User: The target is an antirestriction protein from Alphaproteobacteria: MEFLPKLFGTSLTIIGENSVYTFMEQLCSDYNGGFWQFFETDDGALYMAPDGPARMKLAWDGNGFEGEMSNDAAGIIATLFALSHMSMAFRGADQLAEHYHRLLDFAAEHEDSRMIFAAID

The starting nanobody, numbered sequentially along its chain: QVQLQESGGGLVQAGGSLRLSCVASGRIFSLYYMVWFRQAPGKERKFVAAIGSNGTSAAESVKGRFTISRDNAKNTVHLQMNSLKPEDTAVYYCHSVDLLSNKEYWGKGTQVTVSS

Predicted complex (target, then binder):
Amino acid sequence: MEFLPKLFGTSLTIIGENSVYTFMEQLCSDYNGGFWQFFETDDGALYMAPDGPARMKLAWDGNGFEGEMSNDAAGIIATLFALSHMSMAFRGADQLAEHYHRLLDFAAEHEDSRMIFAAID
Amino acid sequence: QVQLQESGGGLVQAGGSLRLSCVASGRIFSLYYMVWFRQAPGKERKFVAAIGSNGTSAAESVKGRFTISRDNAKNTVHLQMNSLKPEDTAVYYCHSVDLLSNKEYWGKGTQVTVSS
């Protein structure tokens, strides 16, 4: 199965991909598009991350978060925001909540875990 | 505060068509998705179709028969329902979630009844 249908489900693939980009646009004022990579971890967590720049500055007005982290961590943050939001918008699509929690488990061991958990708090 | 109001429901014979509308009002600038759900008597609320800024989605059971569209100037989303079947009988709800606060909004629903 292709990555995006695996992450969001076949019917929500287009909306899901665009949600991640939309959240990145809201989180990162310097964000200007670019290429993204897709990641599946050994424990089955799924996330998207921009190719660069290597350090990114994110902010979220909803919880007052501001921070600088790797592009990989920024991608995890954007993916978590999208999965959380979509799990409420598309109630009944239980895979979104399952993927959210699996990605949280991966994020707990991430080098930037403090920053990730601060962003989504 | 956001309010969602559905309209356009009614009684129709199998094979007929209806067009539902959902008008959003209030502080709606952070509502990036509009989603239609339906609930048949005694059953769970189920996804029907959704429209975002750059895409649409529909449940497999309605694909090809229902089309979702958006009029941003009027903050209105439409669900065009063609080739209606008795199993489409339900209350249809408009739903959205605020991007910034994650607050959920539901309309009051509009009844669609398809007679055989």
């Amino acid at each position: 199965m292709e990555f995006l249908p695996k992450l969001f489900g076949t019917s929500l693939t287009i909306i899901g991909e665009n949600s991640v980009y939309t959240f990145m646009e809201q989180l990162c004022s310097d964000y200007n598009g670019g290429f993204w990579q897709f990641f599946e971890t050994d424990d089955g967590a799924l996330y998207m991350a921009p190719d660069g720049p290597a350090r990114m500055k994110l902010a979220w007005d909803g919880n007052g978060f501001e921070g600088e982290m790797s592009n990989d961590a920024a991608g995890i943050i954007a993916t978590l925001f999208a999965l959380s939001h979509m799990s409420m918008a598309f109630r009944g699509a239980d895979q979104l909540a399952e993927h959210y929690h699996r990605l949280l488990d991966f994020a707990a061991e991430h080098e930037d875990s403090r920053m990730i958990f601060a962003a989504i708090d | 505060q956001v309010q969602l109001q559905e309209s356009g429901g009614g009684l129709v014979q199998a094979g007929g068509s209806l067009r539902l509308s959902c008008v959003a009002s209030g502080r709606i600038f952070s509502l990036y998705y509009m989603v239609w759900f339906r609930q048949a008597p005694g059953k769970e609320r189920k996804f029907v179709a959704a429209i975002g800024s750059n895409g649409t989605s529909a449940a497999e059971s309605v694909k090809g028969r229902f089309t979702i569209s958006r009029d941003n100037a009027k903050n209105t989303v439409h669900l065009q329902m063609n080739s209606l079947k008795p199993e489409d009988t339900a209350v249809y709800y408009c739903h959205s979630v605020d991007l910034l606060s994650n607050k959920e909004y539901w309309g009051k629903g509009t009844q669609v009844t398809v007679s055989s």

Model: All structures and binding effects here are computational predictions, with no experimental measurements behind them.

User: What is your verdict on V97->Q: a help, a hindrance, or neither?

Model: A large predicted hindrance. The binder's V97, in CDR3, sits against the target's H85, M88 and A89. With glutamine, the complex cannot be modelled reliably. A long polar side chain probably suits this largely hydrophobic patch poorly.

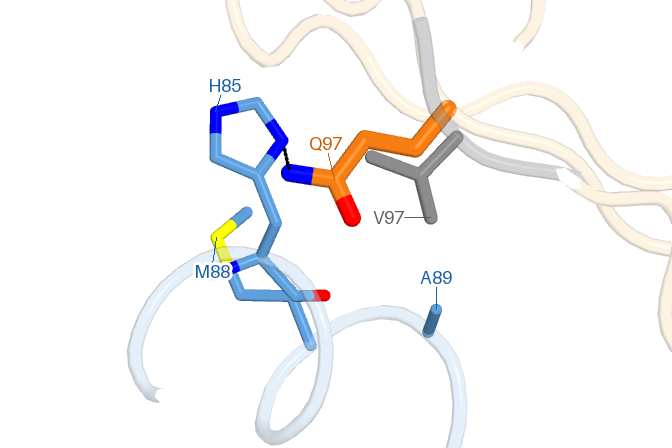
V97->Q beside the target's H85, M88 and A89, with the old side chain gray, the new one orange and target residues blue. Dashes in these pictures mark polar contacts in a single prediction; the discussion ignores those that don't recur across predictions.

User: Would S57->H hurt how this binder sticks?

Model: Yes, it is predicted to hurt badly. S57 in CDR2 hydrogen-bonds to the backbone of the target's S11, while the histidine variant has no dependable placement. A ring may be too bulky to replace that small hydroxyl.

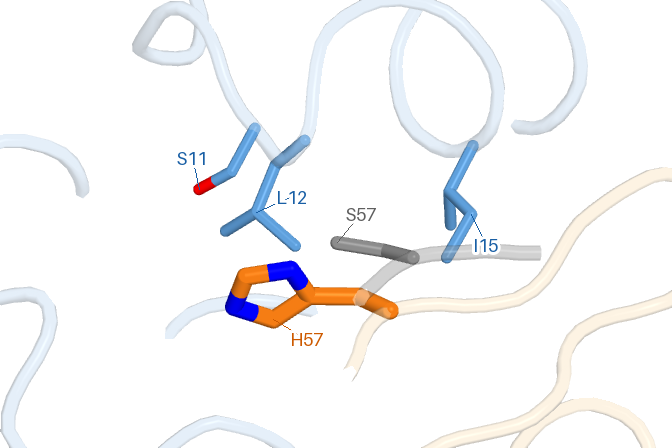
S57->H near the target's S11, L12 and I15.

User: Which direction does binding move with L99->M?

Model: Upward, in the prediction. In CDR3, leucine contacts the target's F23, Q26 and H85; methionine lies along T22, F23 and Q26. Its flexible, unbranched chain may follow that helix better. The mutation joins the working design.

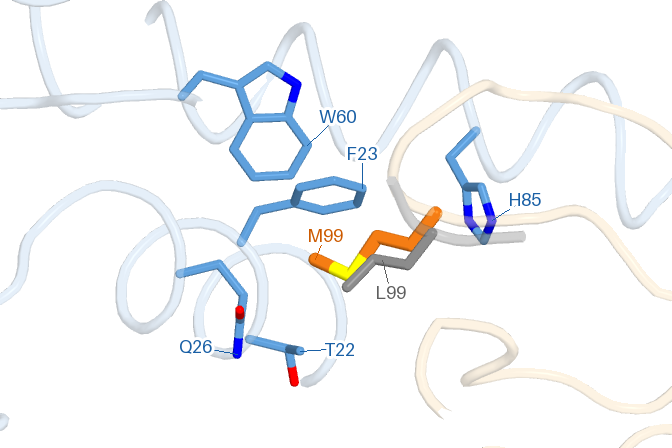
L99->M among the target's T22, F23, Q26, W60 and H85.

User: Is G52->R a help, a hindrance, or neither?

Model: A major hindrance, as modelled. G52 in CDR2 only grazes the target's I15, and arginine leaves the binding arrangement uncertain. Such a long, charged group may be hard to accommodate by this hydrophobic residue.

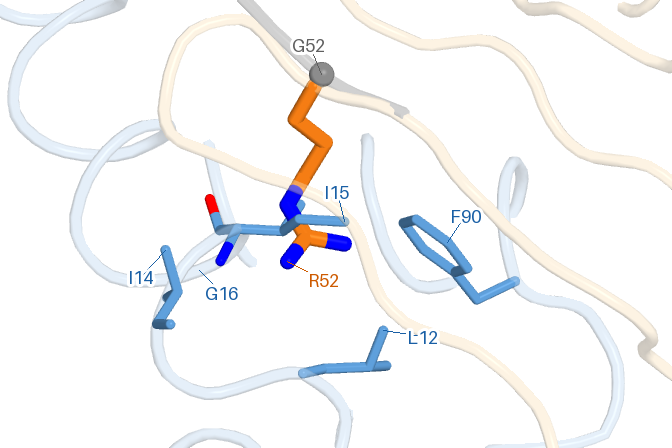
G52->R laid onto the earlier design's pose, near the target's L12, I14, I15 and F90.

User: Would Y32->L with V35->P hurt?

Model: Yes, severely, by prediction. In CDR1, Y32 touches the target's T22 and hydrogen-bonds to Q26, while V35 meets F90. The variant yields no trustworthy complex. Proline could disrupt the strand carrying position 35, but this step cannot separate the mutations.

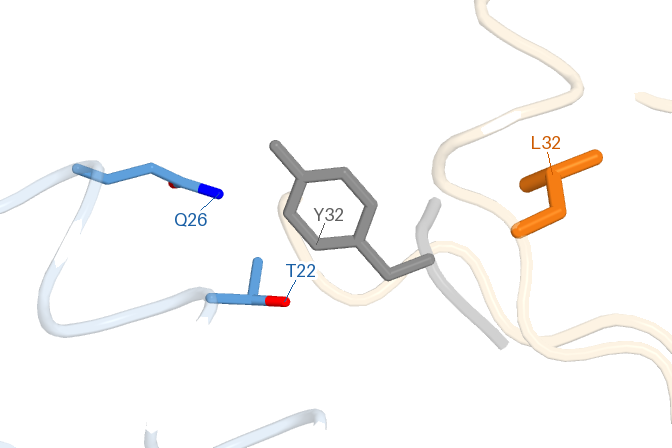
Y32->L near the target's T22 and Q26.

User: Where does binding go with Y32->S?

Model: Nowhere; it is predicted to stay about flat. Serine gives up the contacts with the target's T22 and Q26 and only brushes H85. The tyrosine seems dispensable, which points toward proline in the previous step. The working design is unchanged.

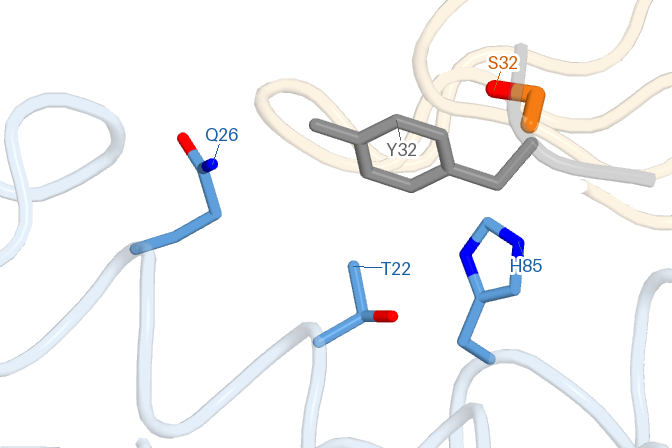
Y32->S with the target's T22, Q26 and H85.

User: Your verdict on G55->L?

Model: No real help or hindrance is predicted. Glycine in CDR2 scarcely reaches the target's I14 and I15, whereas leucine rests against I14 and N18. The added contact brings no clear benefit here, so glycine stays.

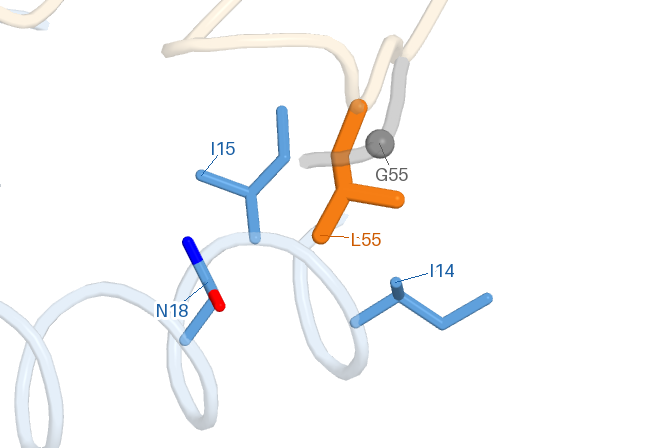
G55->L by the target's I14, I15 and N18.

User: Would N54->D with N102->D hurt?

Model: No, the expected effect is negligible. Position 54 in CDR2 still touches the target's N18 and hydrogen-bonds to it through the backbone, and 102 in CDR3 still meets M88. Aspartate resembles asparagine in shape, which may be enough. Neither is kept.

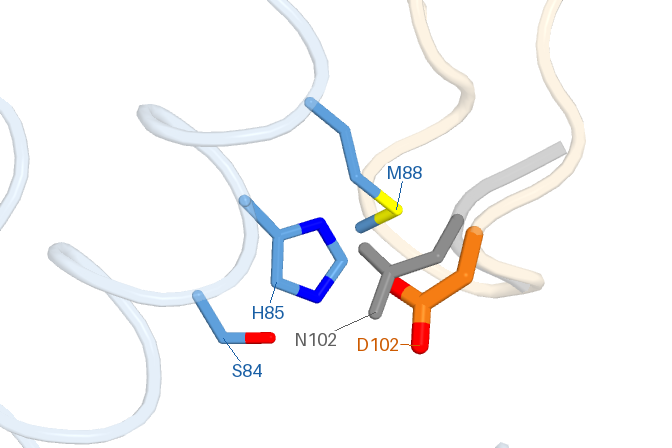
N102->D near the target's S84, H85 and M88.

User: Which way does binding move with Y32->N and V97->T?

Model: Downward, as computed. N32 makes no lasting target contact. T97 keeps the target's H85 and A89 but loses M88 and the backbone hydrogen bond to H85; the binder's N102 also leaves M88. Since serine is tolerated at 32, the more polar residue at 97 is the likelier cause, though it is not tested alone.

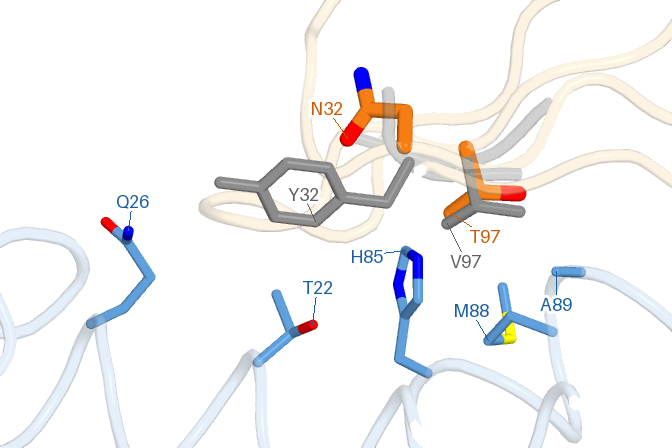
V97->T and Y32->N with the target's T22, Q26, H85, M88 and A89.

User: With M99 in place, is V97->Q a help, a hindrance, or neither?

Model: A large predicted hindrance. Glutamine touches the target's H85 and M88 and hydrogen-bonds to A89's backbone, but the backbone bond to H85 goes. So do the hydrogen bonds from binder Y32 to Q26 and binder H95 to M88's backbone, and N102's contact with M88. The longer side chain appears to unsettle the wider interface.

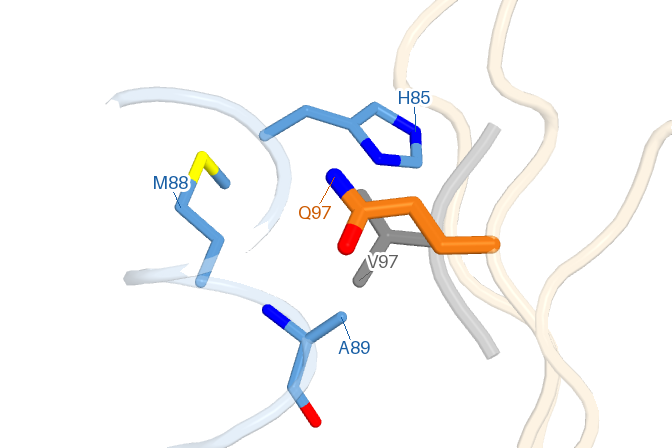
V97->Q against the target's H85, M88 and A89.

User: Would Y33->R with S57->P hurt?

Model: Yes, the predicted damage is large. Y33 in CDR1 contacts the target's I15, H85, M86 and F90 and hydrogen-bonds to S19, while S57 bonds to S11's backbone. No reliable complex emerges for the variant. Burying a charge or losing the serine hydroxyl could each be responsible.

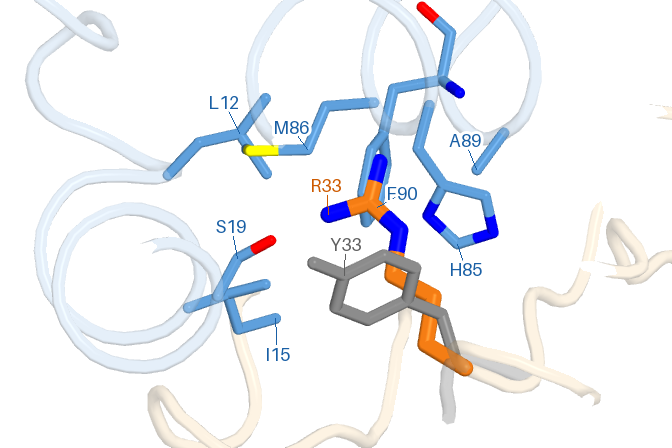
Y33->R laid onto the earlier design's pose, among the target's I15, S19, H85, M86 and F90.

User: Which direction does binding take with Y33->T and L100->I?

Model: Upward, by prediction. T33 gives up the target's I15, S19 and M86, but hydrogen-bonds to H85 and touches A89 and F90. In CDR3, L100's contact with W60 fades to I100 skimming W60 and Q26. Binder V35 gains A89 and binder S53 bonds to T22, while Y32 loses its bond to Q26. The smaller threonine may let the binder settle closer, though the credit is shared. Both enter the working design.

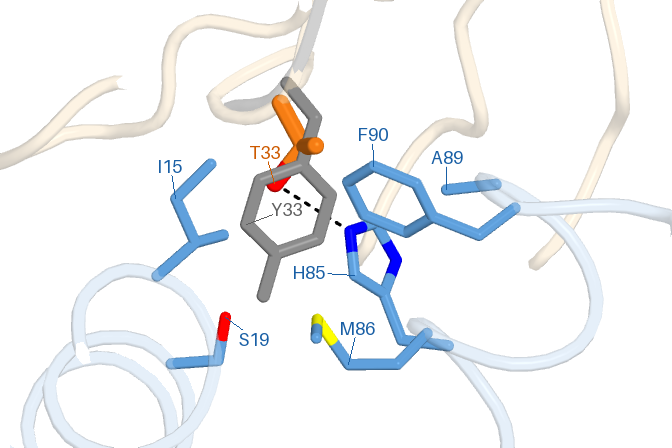
Y33->T among the target's I15, S19, H85, A89 and F90.

User: Do Y32->F and M99->V help, hinder, or neither?

Model: Neither, really, as modelled. Y32 now has no stable target contact, whereas phenylalanine reaches the target's T22, F23 and Q26. V99 keeps F23 and H85 but loses T22, and binder V97 loses H85. Gains and losses may cancel, and neither mutation is kept.

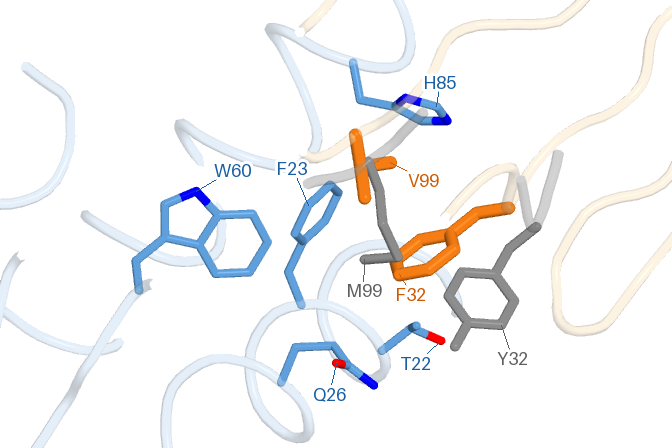
M99->V and Y32->F near the target's T22, F23, Q26 and H85.

User: Would V97->H hurt?

Model: Yes, a steep drop is predicted. Valine's fit against the target's H85, M88 and A89 gives way to a complex that cannot be placed with confidence. Like glutamine, histidine is probably too large and polar here.

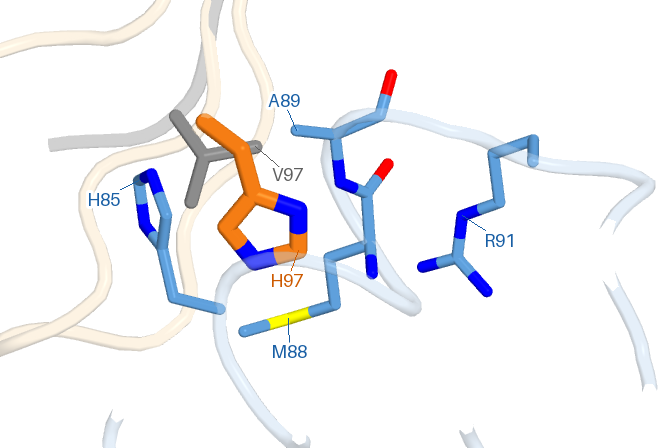
V97->H laid onto the earlier design's pose, by the target's H85, M88, A89 and R91.

User: Which way does binding go with G52->Q?

Model: Upward, as computed. Where glycine hardly reaches the target's I15, glutamine lies against it and hydrogen-bonds to S19, although binder S53 loses its bond to T22 and binder N54 leaves N18. A neutral amide may suit this spot better than arginine, and the earlier removal of Y33 may have freed room. Q52 is carried forward.

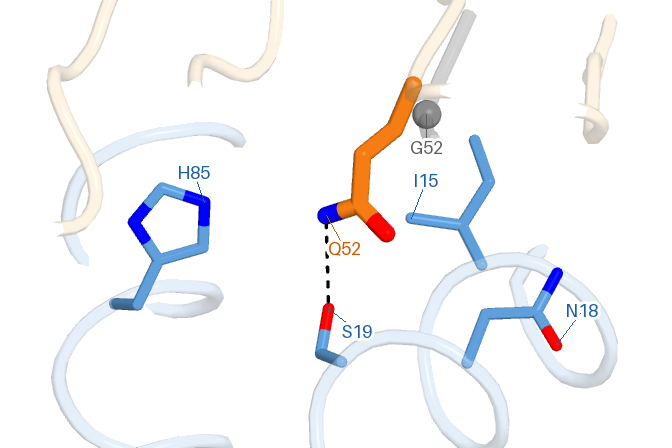
G52->Q with the target's I15, N18, S19 and H85.

User: What is the verdict on M99->L with E104->D?

Model: A predicted hindrance. Leucine keeps the target's T22 and F23 but trades S19 and H85 for Q26. In CDR3, D104 retains glutamate's M88 contact and salt bridge to R91. Binder Y32 gains S19 and T22, while L31 and I100 lose Q26. The result fits the earlier preference for methionine, though the shorter acid may contribute. Both are dropped.

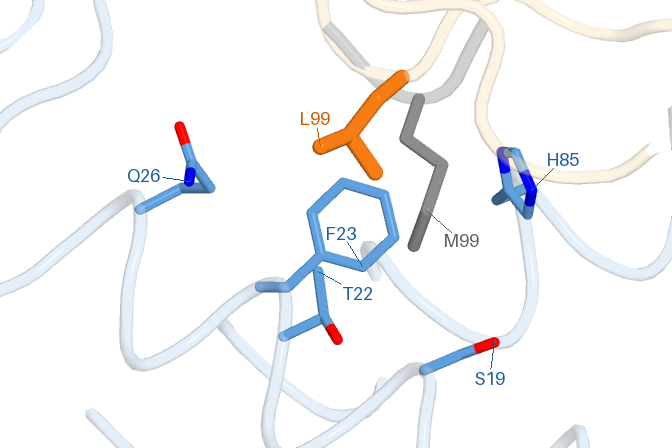
M99->L among the target's S19, T22, F23, Q26 and H85.

User: Would G55->L hurt on the present working design?

Model: No, it is predicted to help, and it is kept. As before, leucine replaces glycine's faint touch on the target's I14 and I15 with firmer contact on I14 and N18. These contacts don't explain why it helps only now; perhaps it makes up for N54 leaving N18.

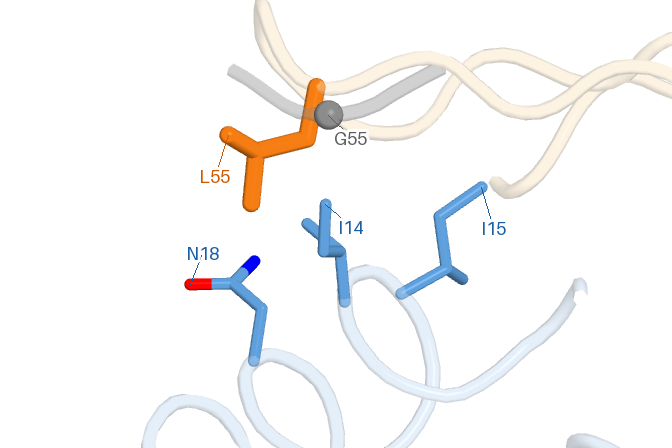
G55->L beside the target's I14, I15 and N18.

User: Which design comes out best overall?

Model: The one carrying Y33->T, G52->Q, G55->L, L99->M and L100->I. It is predicted to bind far better than the start, with a confidently modelled interface.

Its sequence is: QVQLQESGGGLVQAGGSLRLSCVASGRIFSLYTMVWFRQAPGKERKFVAAIQSNLTSAAESVKGRFTISRDNAKNTVHLQMNSLKPEDTAVYYCHSVDMISNKEYWGKGTQVTVSS

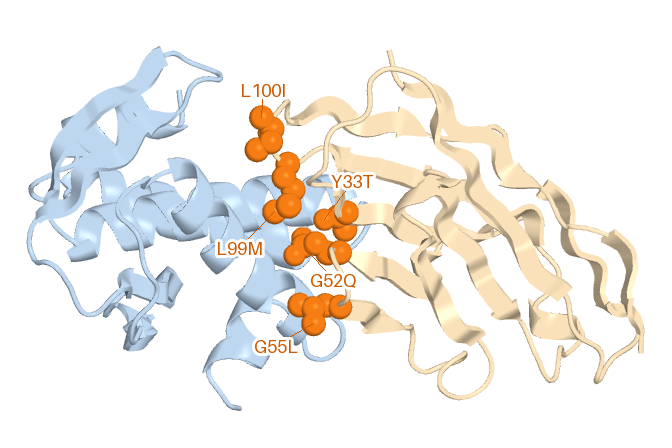
The whole final complex, with the target pale blue, the binder pale orange and side chains that differ from the start as orange spheres.

User: What does this target want from a binder?

Model: The predictions favor hydrophobic cover for the target's F90, supplied by binder V35, F37, F47 and A50, and a compact nonpolar valine at 97 against H85, M88 and A89. Around these sit polar links: binder T33 to H85, H95 to M88's backbone, S57 to S11's backbone and E104 to R91.

Along the target's helix from I14 to Q26, they favor a neutral amide at binder position 52 bonding to N18 and S19, leucine at 55 once its surroundings suit it, and flexible methionine at 99. Position 32 appears forgiving.

They disfavor larger or polar residues at 97, histidine at 57 and arginine at 52. Prolines at 35 and 57 and arginine at 33 also look risky, though each appears only alongside another mutation.